Recognition of a CAAX Prenyl Protease 2-like Protein by a Helical Minibinder

The surface covered by the binder is largely helical, mixing aromatic and aliphatic side chains with scattered polar groups, and extends onto a loop near the C-terminus. It belongs to a CAAX prenyl protease 2/Lysostaphin resistance protein A-like domain-containing protein. All structures and binding effects described here are predicted, not measured.

Target sequence: MIEKLKTYTSKLSFWWPIVLVPIWQELVFRYLPYRFIYLPIGKFWEVGLLSNIVFATLHWYIGKWFTIWAFLWGIILWWVMGRYGLIPAILLHSLVNVVDLRFGIRKLFRNKHGAEINGGL

Starting binder: DIKEELKRQKEMFKTLKKFFKKSTSPSSTVIQILLLLHLIEQLVSLLMQVSKNGDDEEILEELIELIEEIIEELKKKLKKI

Backbone model:
Amino acid sequence: MIEKLKTYTSKLSFWWPIVLVPIWQELVFRYLPYRFIYLPIGKFWEVGLLSNIVFATLHWYIGKWFTIWAFLWGIILWWVMGRYGLIPAILLHSLVNVVDLRFGIRKLFRNKHGAEINGGL
Amino acid sequence: DIKEELKRQKEMFKTLKKFFKKSTSPSSTVIQILLLLHLIEQLVSLLMQVSKNGDDEEILEELIELIEEIIEELKKKLKKI
């Protein structure tokens, strides 16, 4: 079991933060609020700001500066979702995560006692 | 340090469970589901990091057990909606 797990996680370690994480996060924090909250009530930025406050706050365990980073990108991704749709938002999120992993943005913004988990948004 | 990170994640889950007992409204259930999903995501990221480094199998087993426990809590919340 552990050997199979190591094999699977080794194969997924590149794809998890670049493909799978952006897909579920954009579904939950951009598409669902857009489809089921924004469209019925018509308040684009109010819905987007609230959703992205939740999104950013989930990053608090990394550090406050990374939380701000996540909020800024959450606002950009919300605008992309509204203007261009879900797939472009997922692609942009993936690109941000590639940049974060390539240049160590989590490590740069991490608090001294913050989480040491590698990844992007 | 990975052992310290696992301890932080265990403490976060315990704290969340205490908070969940105080919050029983339907809207709080949705937020609890989102928090559990995010915690699972972070633990899978940690699993990838531990596996990539070829680290202690005991840590891997503890991590898998924690993920399973969180999934069970998630199942409980999903039954409420």
């Amino acid at each position: 079991m552990i050997e199979k797990l190591k094999t699977y996680t080794s194969k997924l370690s590149f794809w998890w933060p670049i493909v799978l994480v952006p897909i579920w996060q954009e579904l939950v924090f951009r598409y669902l609020p857009y489809r089921f909250i924004y469209l019925p009530i018509g308040k684009f930025w109010e819905v987007g700001l609230l959703s992205n406050i939740v999104f950013a706050t989930l990053h608090w365990y990394i550090g406050k500066w990374f939380t701000i980073w996540a909020f800024l990108w959450g606002i950009i991704l919300w605008w992309v979702m509204g203007r261009y749709g879900l797939i472009p938002a997922i692609l942009l999120h993936s690109l941000v995560n590639v940049v974060d992993l390539r240049f160590g943005i989590r490590k740069l913004f991490r608090n001294k006692h913050g989480a040491e988990i590698n990844g992007g948004l | 340090d990975i052992k310290e990170e696992l301890k932080r994640q265990k403490e976060m889950f315990k704290t969340l469970k205490k908070f969940f007992k105080k919050s029983t409204s339907p809207s709080s259930t949705v937020i609890q589901i989102l928090l559990l999903l995010h915690l699972i995501e972070q633990l899978v990221s940690l699993l990838m990091q531990v596996s990539k480094n070829g680290d202690d199998e005991e840590i891997l087993e503890e991590l898998i057990e924690l993920i399973e426990e969180i999934i069970e809590e998630l199942k409980k919340k999903l039954k409420k909606i």

The 81-residue binder lays its second helix across the target, with its first and third helices touching the margins. Each candidate is made from the running best, initially the starting design, and compared with it.

1. After L34N/Q49R, the binder is predicted to hold the target more loosely than the running best does. Binder L34 had packed against target V28, and binder Q49 had hydrogen-bonded to the backbone of target E116 and N118. The candidate has no reliable placement. A polar amide beside valine, or a long cation in place of the backbone-binding glutamine, could be responsible.

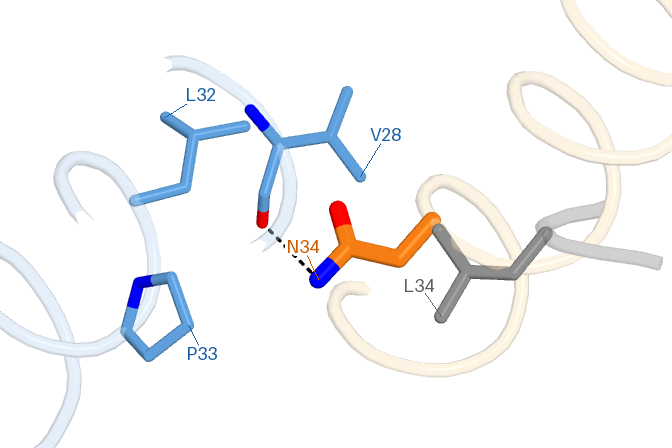
L34N near target V28, L32 and P33, with the old side chain gray, the new one orange and target residues blue. Throughout, dashed lines are the polar contacts of just the one model drawn; only those that persist from model to model count as bonds in the text.

2. Variant L6Y is modelled as equivalent to the running best. Neither leucine nor tyrosine at this first-helix position keeps a steady hold on the target, so the ring apparently has nothing to recognize. Contacts shift a little elsewhere, and the mutation is not kept.

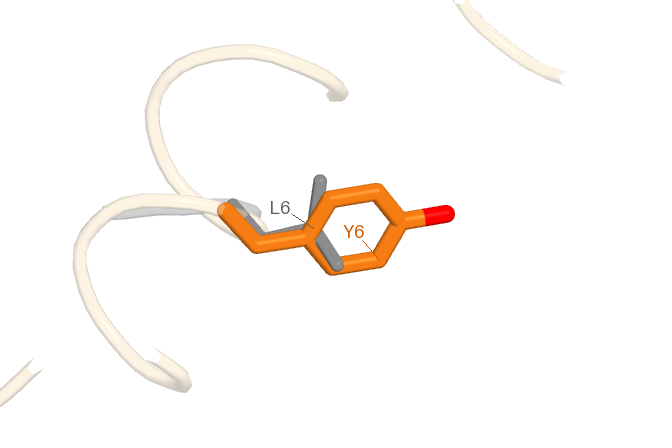
L6Y, with no target residue close enough to draw.

3. With D55S, predicted binding holds steady. The binder's loop aspartate has no lasting partner, and serine only grazes target K6. Binder M12 leaves target Y61 at no evident cost. D55 stays.

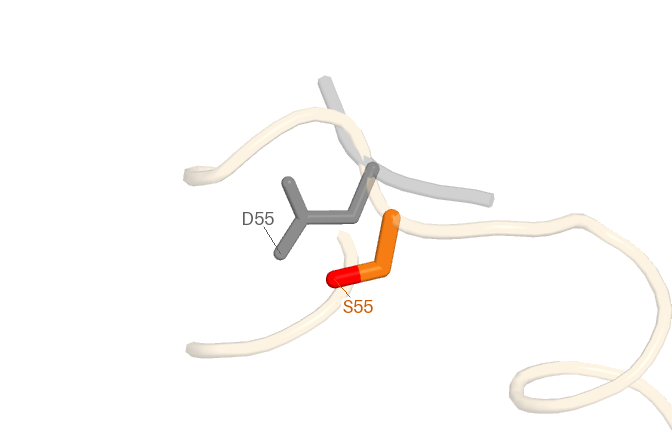
D55S, with no target residue near enough to show.

4. After E41D/L47Q/L60F, the binder's computed grip is looser than that of the running best, and its position becomes uncertain. Binder E41 had packed against target W16, V21 and W24 while hydrogen-bonding to W24 and Q25; aspartate may be too short to do the same. Glutamine also makes binder position 47 polar where it met target L5 and T9, and phenylalanine adds bulk at 60, near target I2 and K6. These effects cannot be separated.

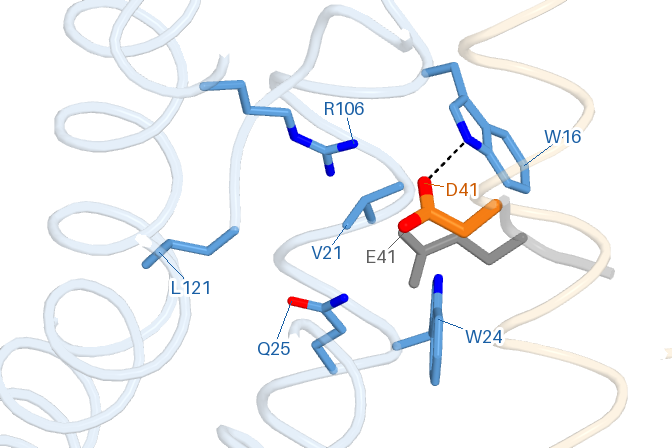
E41D among target W16, V21, W24, Q25 and R106.

5. Variant D1F/Q49E behaves in the model as a compromised binder, with no dependable docking arrangement. The backbone of binder D1 had hydrogen-bonded to target E116. At binder position 49, glutamate lacks glutamine's hydrogen-bond donor and brings negative charge toward E116, a plausible but unproven cause.

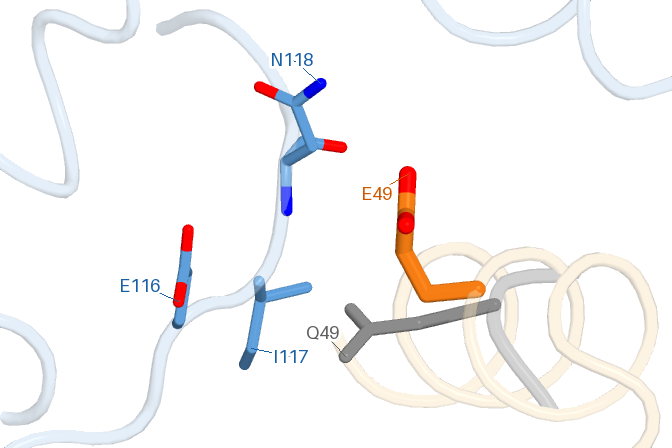
Q49E beside target E116, I117 and N118.

6. With E41P/Q42H/L60K, predicted binding weakens and no clear complex emerges. Proline cannot reproduce the side-chain hydrogen bonds of binder E41 and probably distorts the second helix. The candidate also replaces binder Q42, which packed against and hydrogen-bonded to target Y61, and adds charge at position 60.

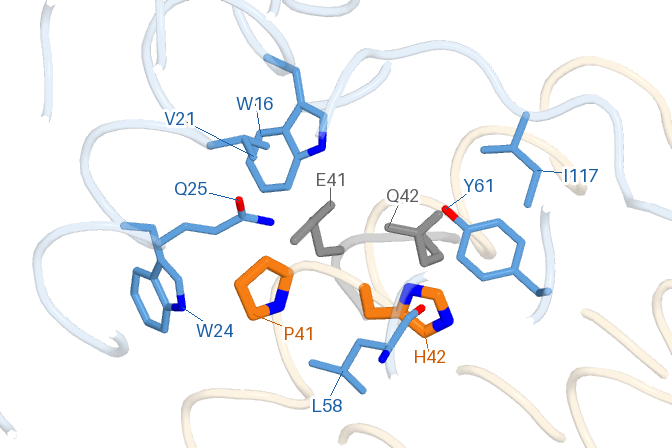
E41P/Q42H near target W16, W24, Q25, L58 and Y61.

7. After E5D/M48R, the binder is expected to hold on more loosely than the running best, and its placement is unresolved. Binder M48 had rested among target T9, L12, S13 and W16, where burying arginine's charge would probably be costly. Shortening binder E5 may also disturb its contacts with the target loop from A115 to I117.

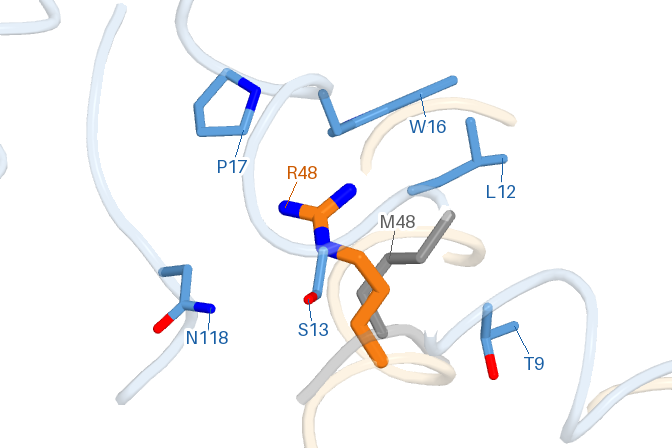
M48R among target T9, L12, S13 and W16.

8. Variant I64E is predicted to match the running best. Glutamate in the binder's third helix still packs against target L5, presumably through its methylene groups, although binder L47 loses touch with that residue. This site seems tolerant of charge, but the mutation is not adopted.

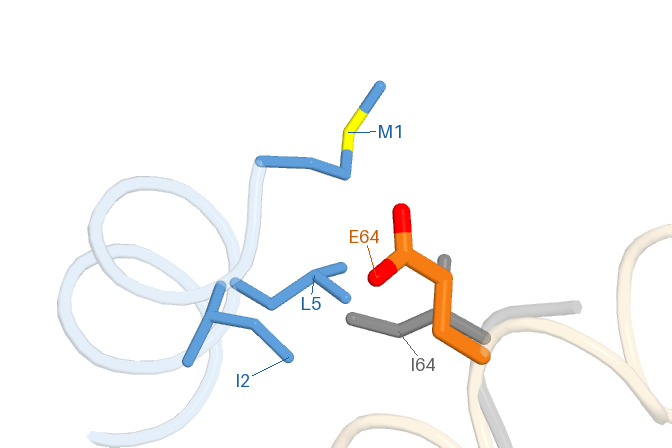
I64E beside target M1, I2 and L5.

9. With V44I, predicted binding improves. Both residues pack against target W16 from the binder's second helix. Isoleucine keeps valine's branching and adds one carbon, which probably covers the indole ring more fully. This single mutation gives the new running best.

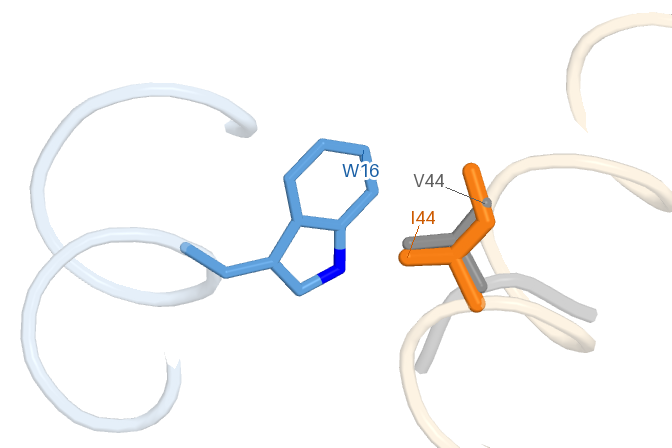
V44I against target W16.

10. After S28A/E41H/Q42R, the binder is predicted to hold on far more loosely than the running best. Binder S28 had no steady target contact, whereas binder E41 hydrogen-bonded to target W24 and Q25, and binder Q42 to target Y61 and R106. Altering both polar neighbours may disrupt this network, but without a credible model of the complex no single mutation can be blamed.

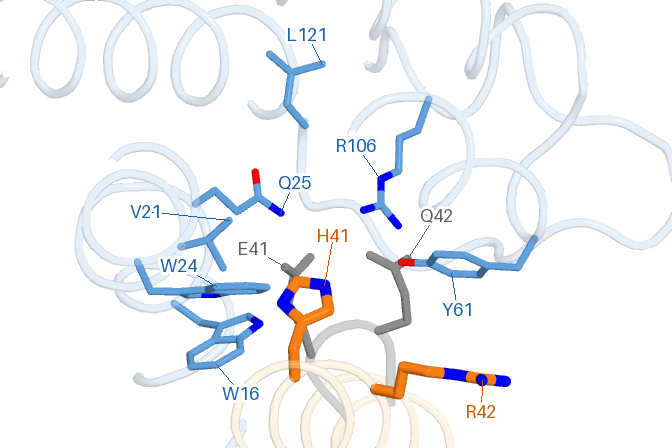
E41H/Q42R near target W16, W24, Q25, Y61 and R106.

11. Variant S45D/M48I/K52Q is modelled as an improved binder. Binder D45 preserves serine's hydrogen bond to target W16, and binder I48 keeps methionine's packing on target L12, S13 and W16 while giving up T9. Binder K52 only brushed target S13, but Q52 hydrogen-bonds to target T9 and the K6 backbone and packs against S10. These additions may outweigh contacts lost at target L58 and Y61. All three mutations carry forward and share the credit.

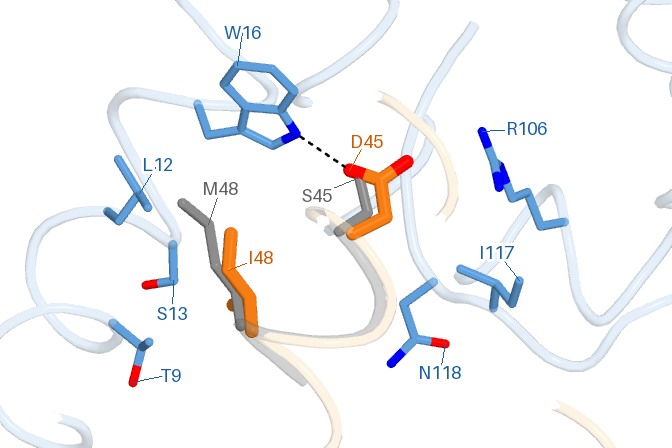
M48I/S45D near target T9, L12, S13, W16 and R106.

12. With H38Q/E41H/Q42R, computed binding improves. Binder Q38 retains histidine's packing and backbone hydrogen bond at target L58, but not its contact with Y61, against which binder R42 packs as Q42 did. Binder H41 fills glutamate's place among target W16, V21 and W24, keeping the hydrogen bond to Q25 but not to W24. Binder L47 and I64 regain target T9 and L5, respectively. E41H/Q42R also appeared in candidate 10, so its effect seems to depend on the surrounding sequence, in a way the contacts do not explain. This candidate becomes the running best.

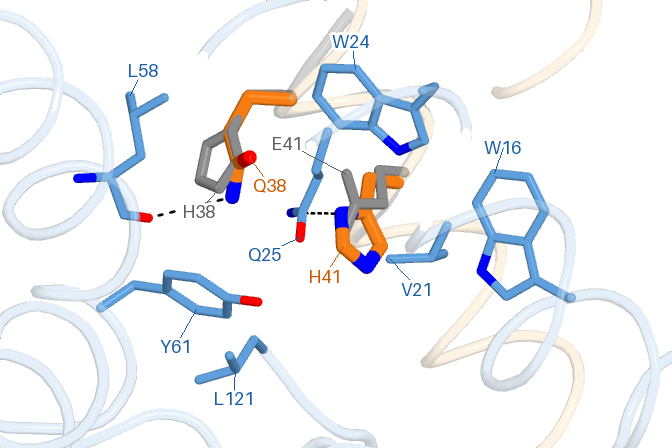
E41H/H38Q near target W16, W24, Q25, L58 and Y61.

13. After H41F/L60M, the binder's predicted hold is far looser than that of the running best, with no convincing bound position. Phenylalanine is aromatic like binder H41, but larger and unable to hydrogen-bond to target Q25. That is a plausible cause, although binder L60, which packed against target L5, changes too.

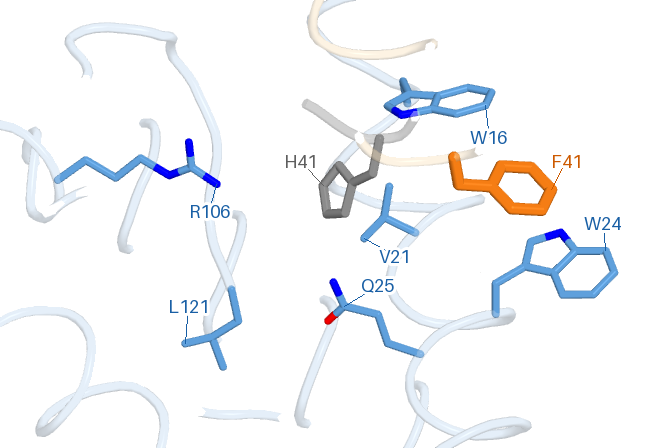
H41F among target W16, V21, W24 and Q25.

14. Variant L46I/L60M is predicted to be a compromised binder. Binder I46 meets target I117 as leucine did, but binder M60 leaves target L5 and merely skims T9. Despite gains elsewhere, binder Q49 loses its bond to the target E116 backbone, and binder D55 its salt bridge to target K6. L60 and L46 stay. Since this candidate still docks, H41F probably contributed to the larger loss in candidate 13.

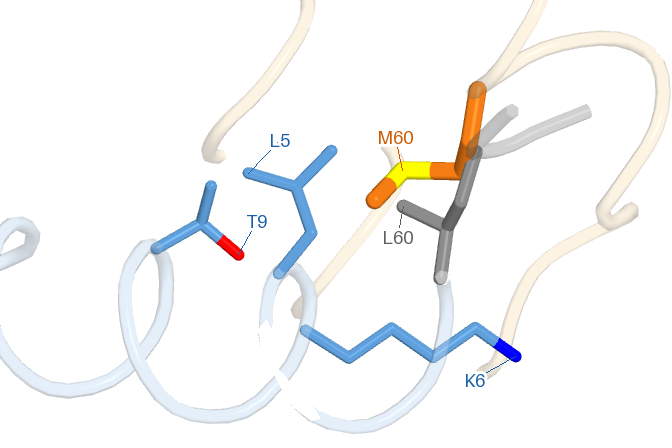
L60M near target L5, K6 and T9.

15. With L34I/L37A/Q49S, modelled binding weakens. Binder position 34 shifts from target F29 to V28, and binder A37 still touches target W24, though with less surface than leucine offers. Binder S49 keeps the backbone hydrogen bond to target E116 but loses glutamine's contacts with N118. The two shortened side chains are the likeliest causes, despite new hydrogen bonds elsewhere.

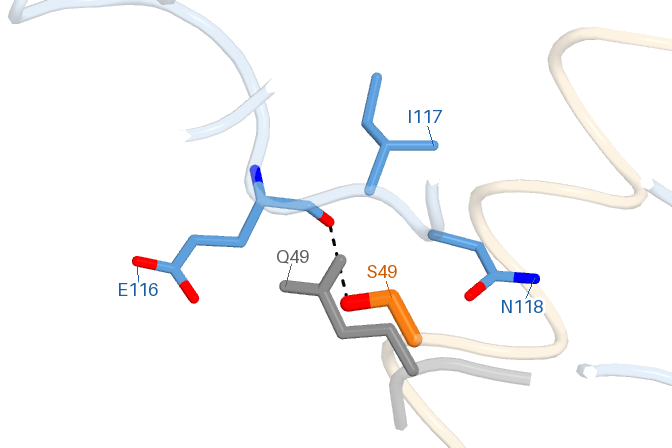
Q49S beside target E116, I117 and N118.

16. After L34I/I64V, the binder is predicted to hold on more tightly than the running best. Binder I34 packs against both target V28 and F29, where leucine reached only F29, and the smaller binder V64 still meets target L5. Binder H41 and Q49 gain hydrogen bonds to target W24 and N118, respectively. Both mutations are kept, and the result suggests that L34I was not the main liability in candidate 15.

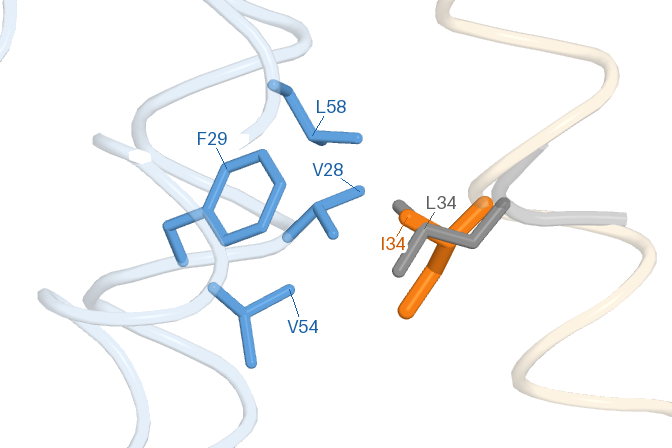
L34I near target V28, F29, V54 and L58.

17. Variant E4K/E57D/E61M is computed to be equivalent to the running best. Binder position 4 stays clear of the target. Binder D57 retains packing on target I2 and adds a salt bridge to K6, while binder M61 newly touches I2. The loss of a hydrogen bond between binder Q49 and target N118 may offset these gains, and the mutations are not kept.

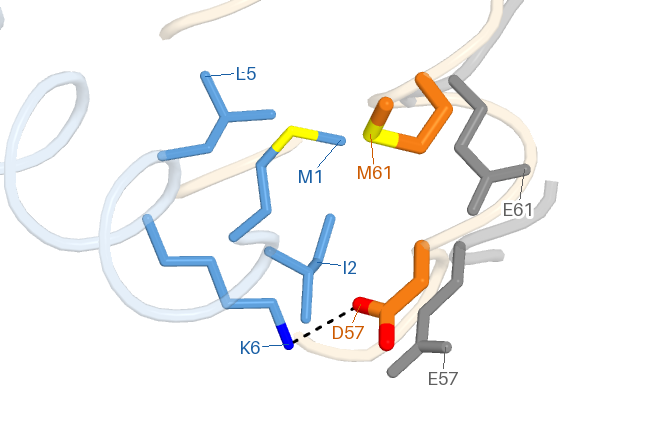
E57D/E61M near target M1, I2, L5 and K6.

Candidate 16 is the overall best. It carries L34I/H38Q/E41H/Q42R/V44I/S45D/M48I/K52Q/I64V, has a confidently modelled interface, and is predicted to bind far better than the starting design.

Final binder: DIKEELKRQKEMFKTLKKFFKKSTSPSSTVIQIILLLQLIHRLIDLLIQVSQNGDDEEILEELVELIEEIIEELKKKLKKI

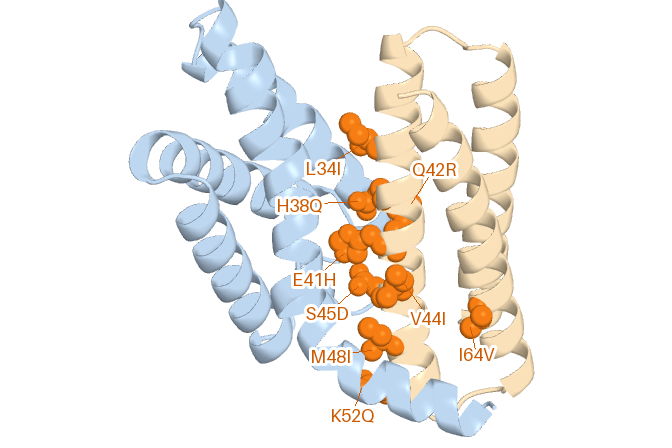
The final complex, with the target pale blue, the binder pale orange and side chains that differ from the start as orange spheres.

The predictions favor a binder whose second helix carries the interface with well-fitted aliphatic side chains: isoleucine at 44 and 48 against target W16, isoleucine at 34 against target V28 and F29, and leucine at 37 against target W24. Only V44I shows a gain in isolation. Along the target's first helix, binder L47 and L60 supply further packing, while position 64 is more permissive.

Among these, the models favor specific polar partners. Binder position 41 suits a residue that both packs and hydrogen-bonds to target Q25, such as histidine accompanied by Q38 at target L58 and R42 at target Y61. Binder D45 hydrogen-bonds to target W16 and, in the final model, forms a salt bridge with target R106. Glutamine at binder position 49 spans the backbone of target E116 and N118.

The substitutions to avoid, all judged in combination with others, are aspartate, proline or phenylalanine at binder position 41, arginine at 48, charged or shorter residues at 49, and replacements of L60. Changes at binder positions 4, 6 and 55, away from the centre of the interface, bring no predicted benefit.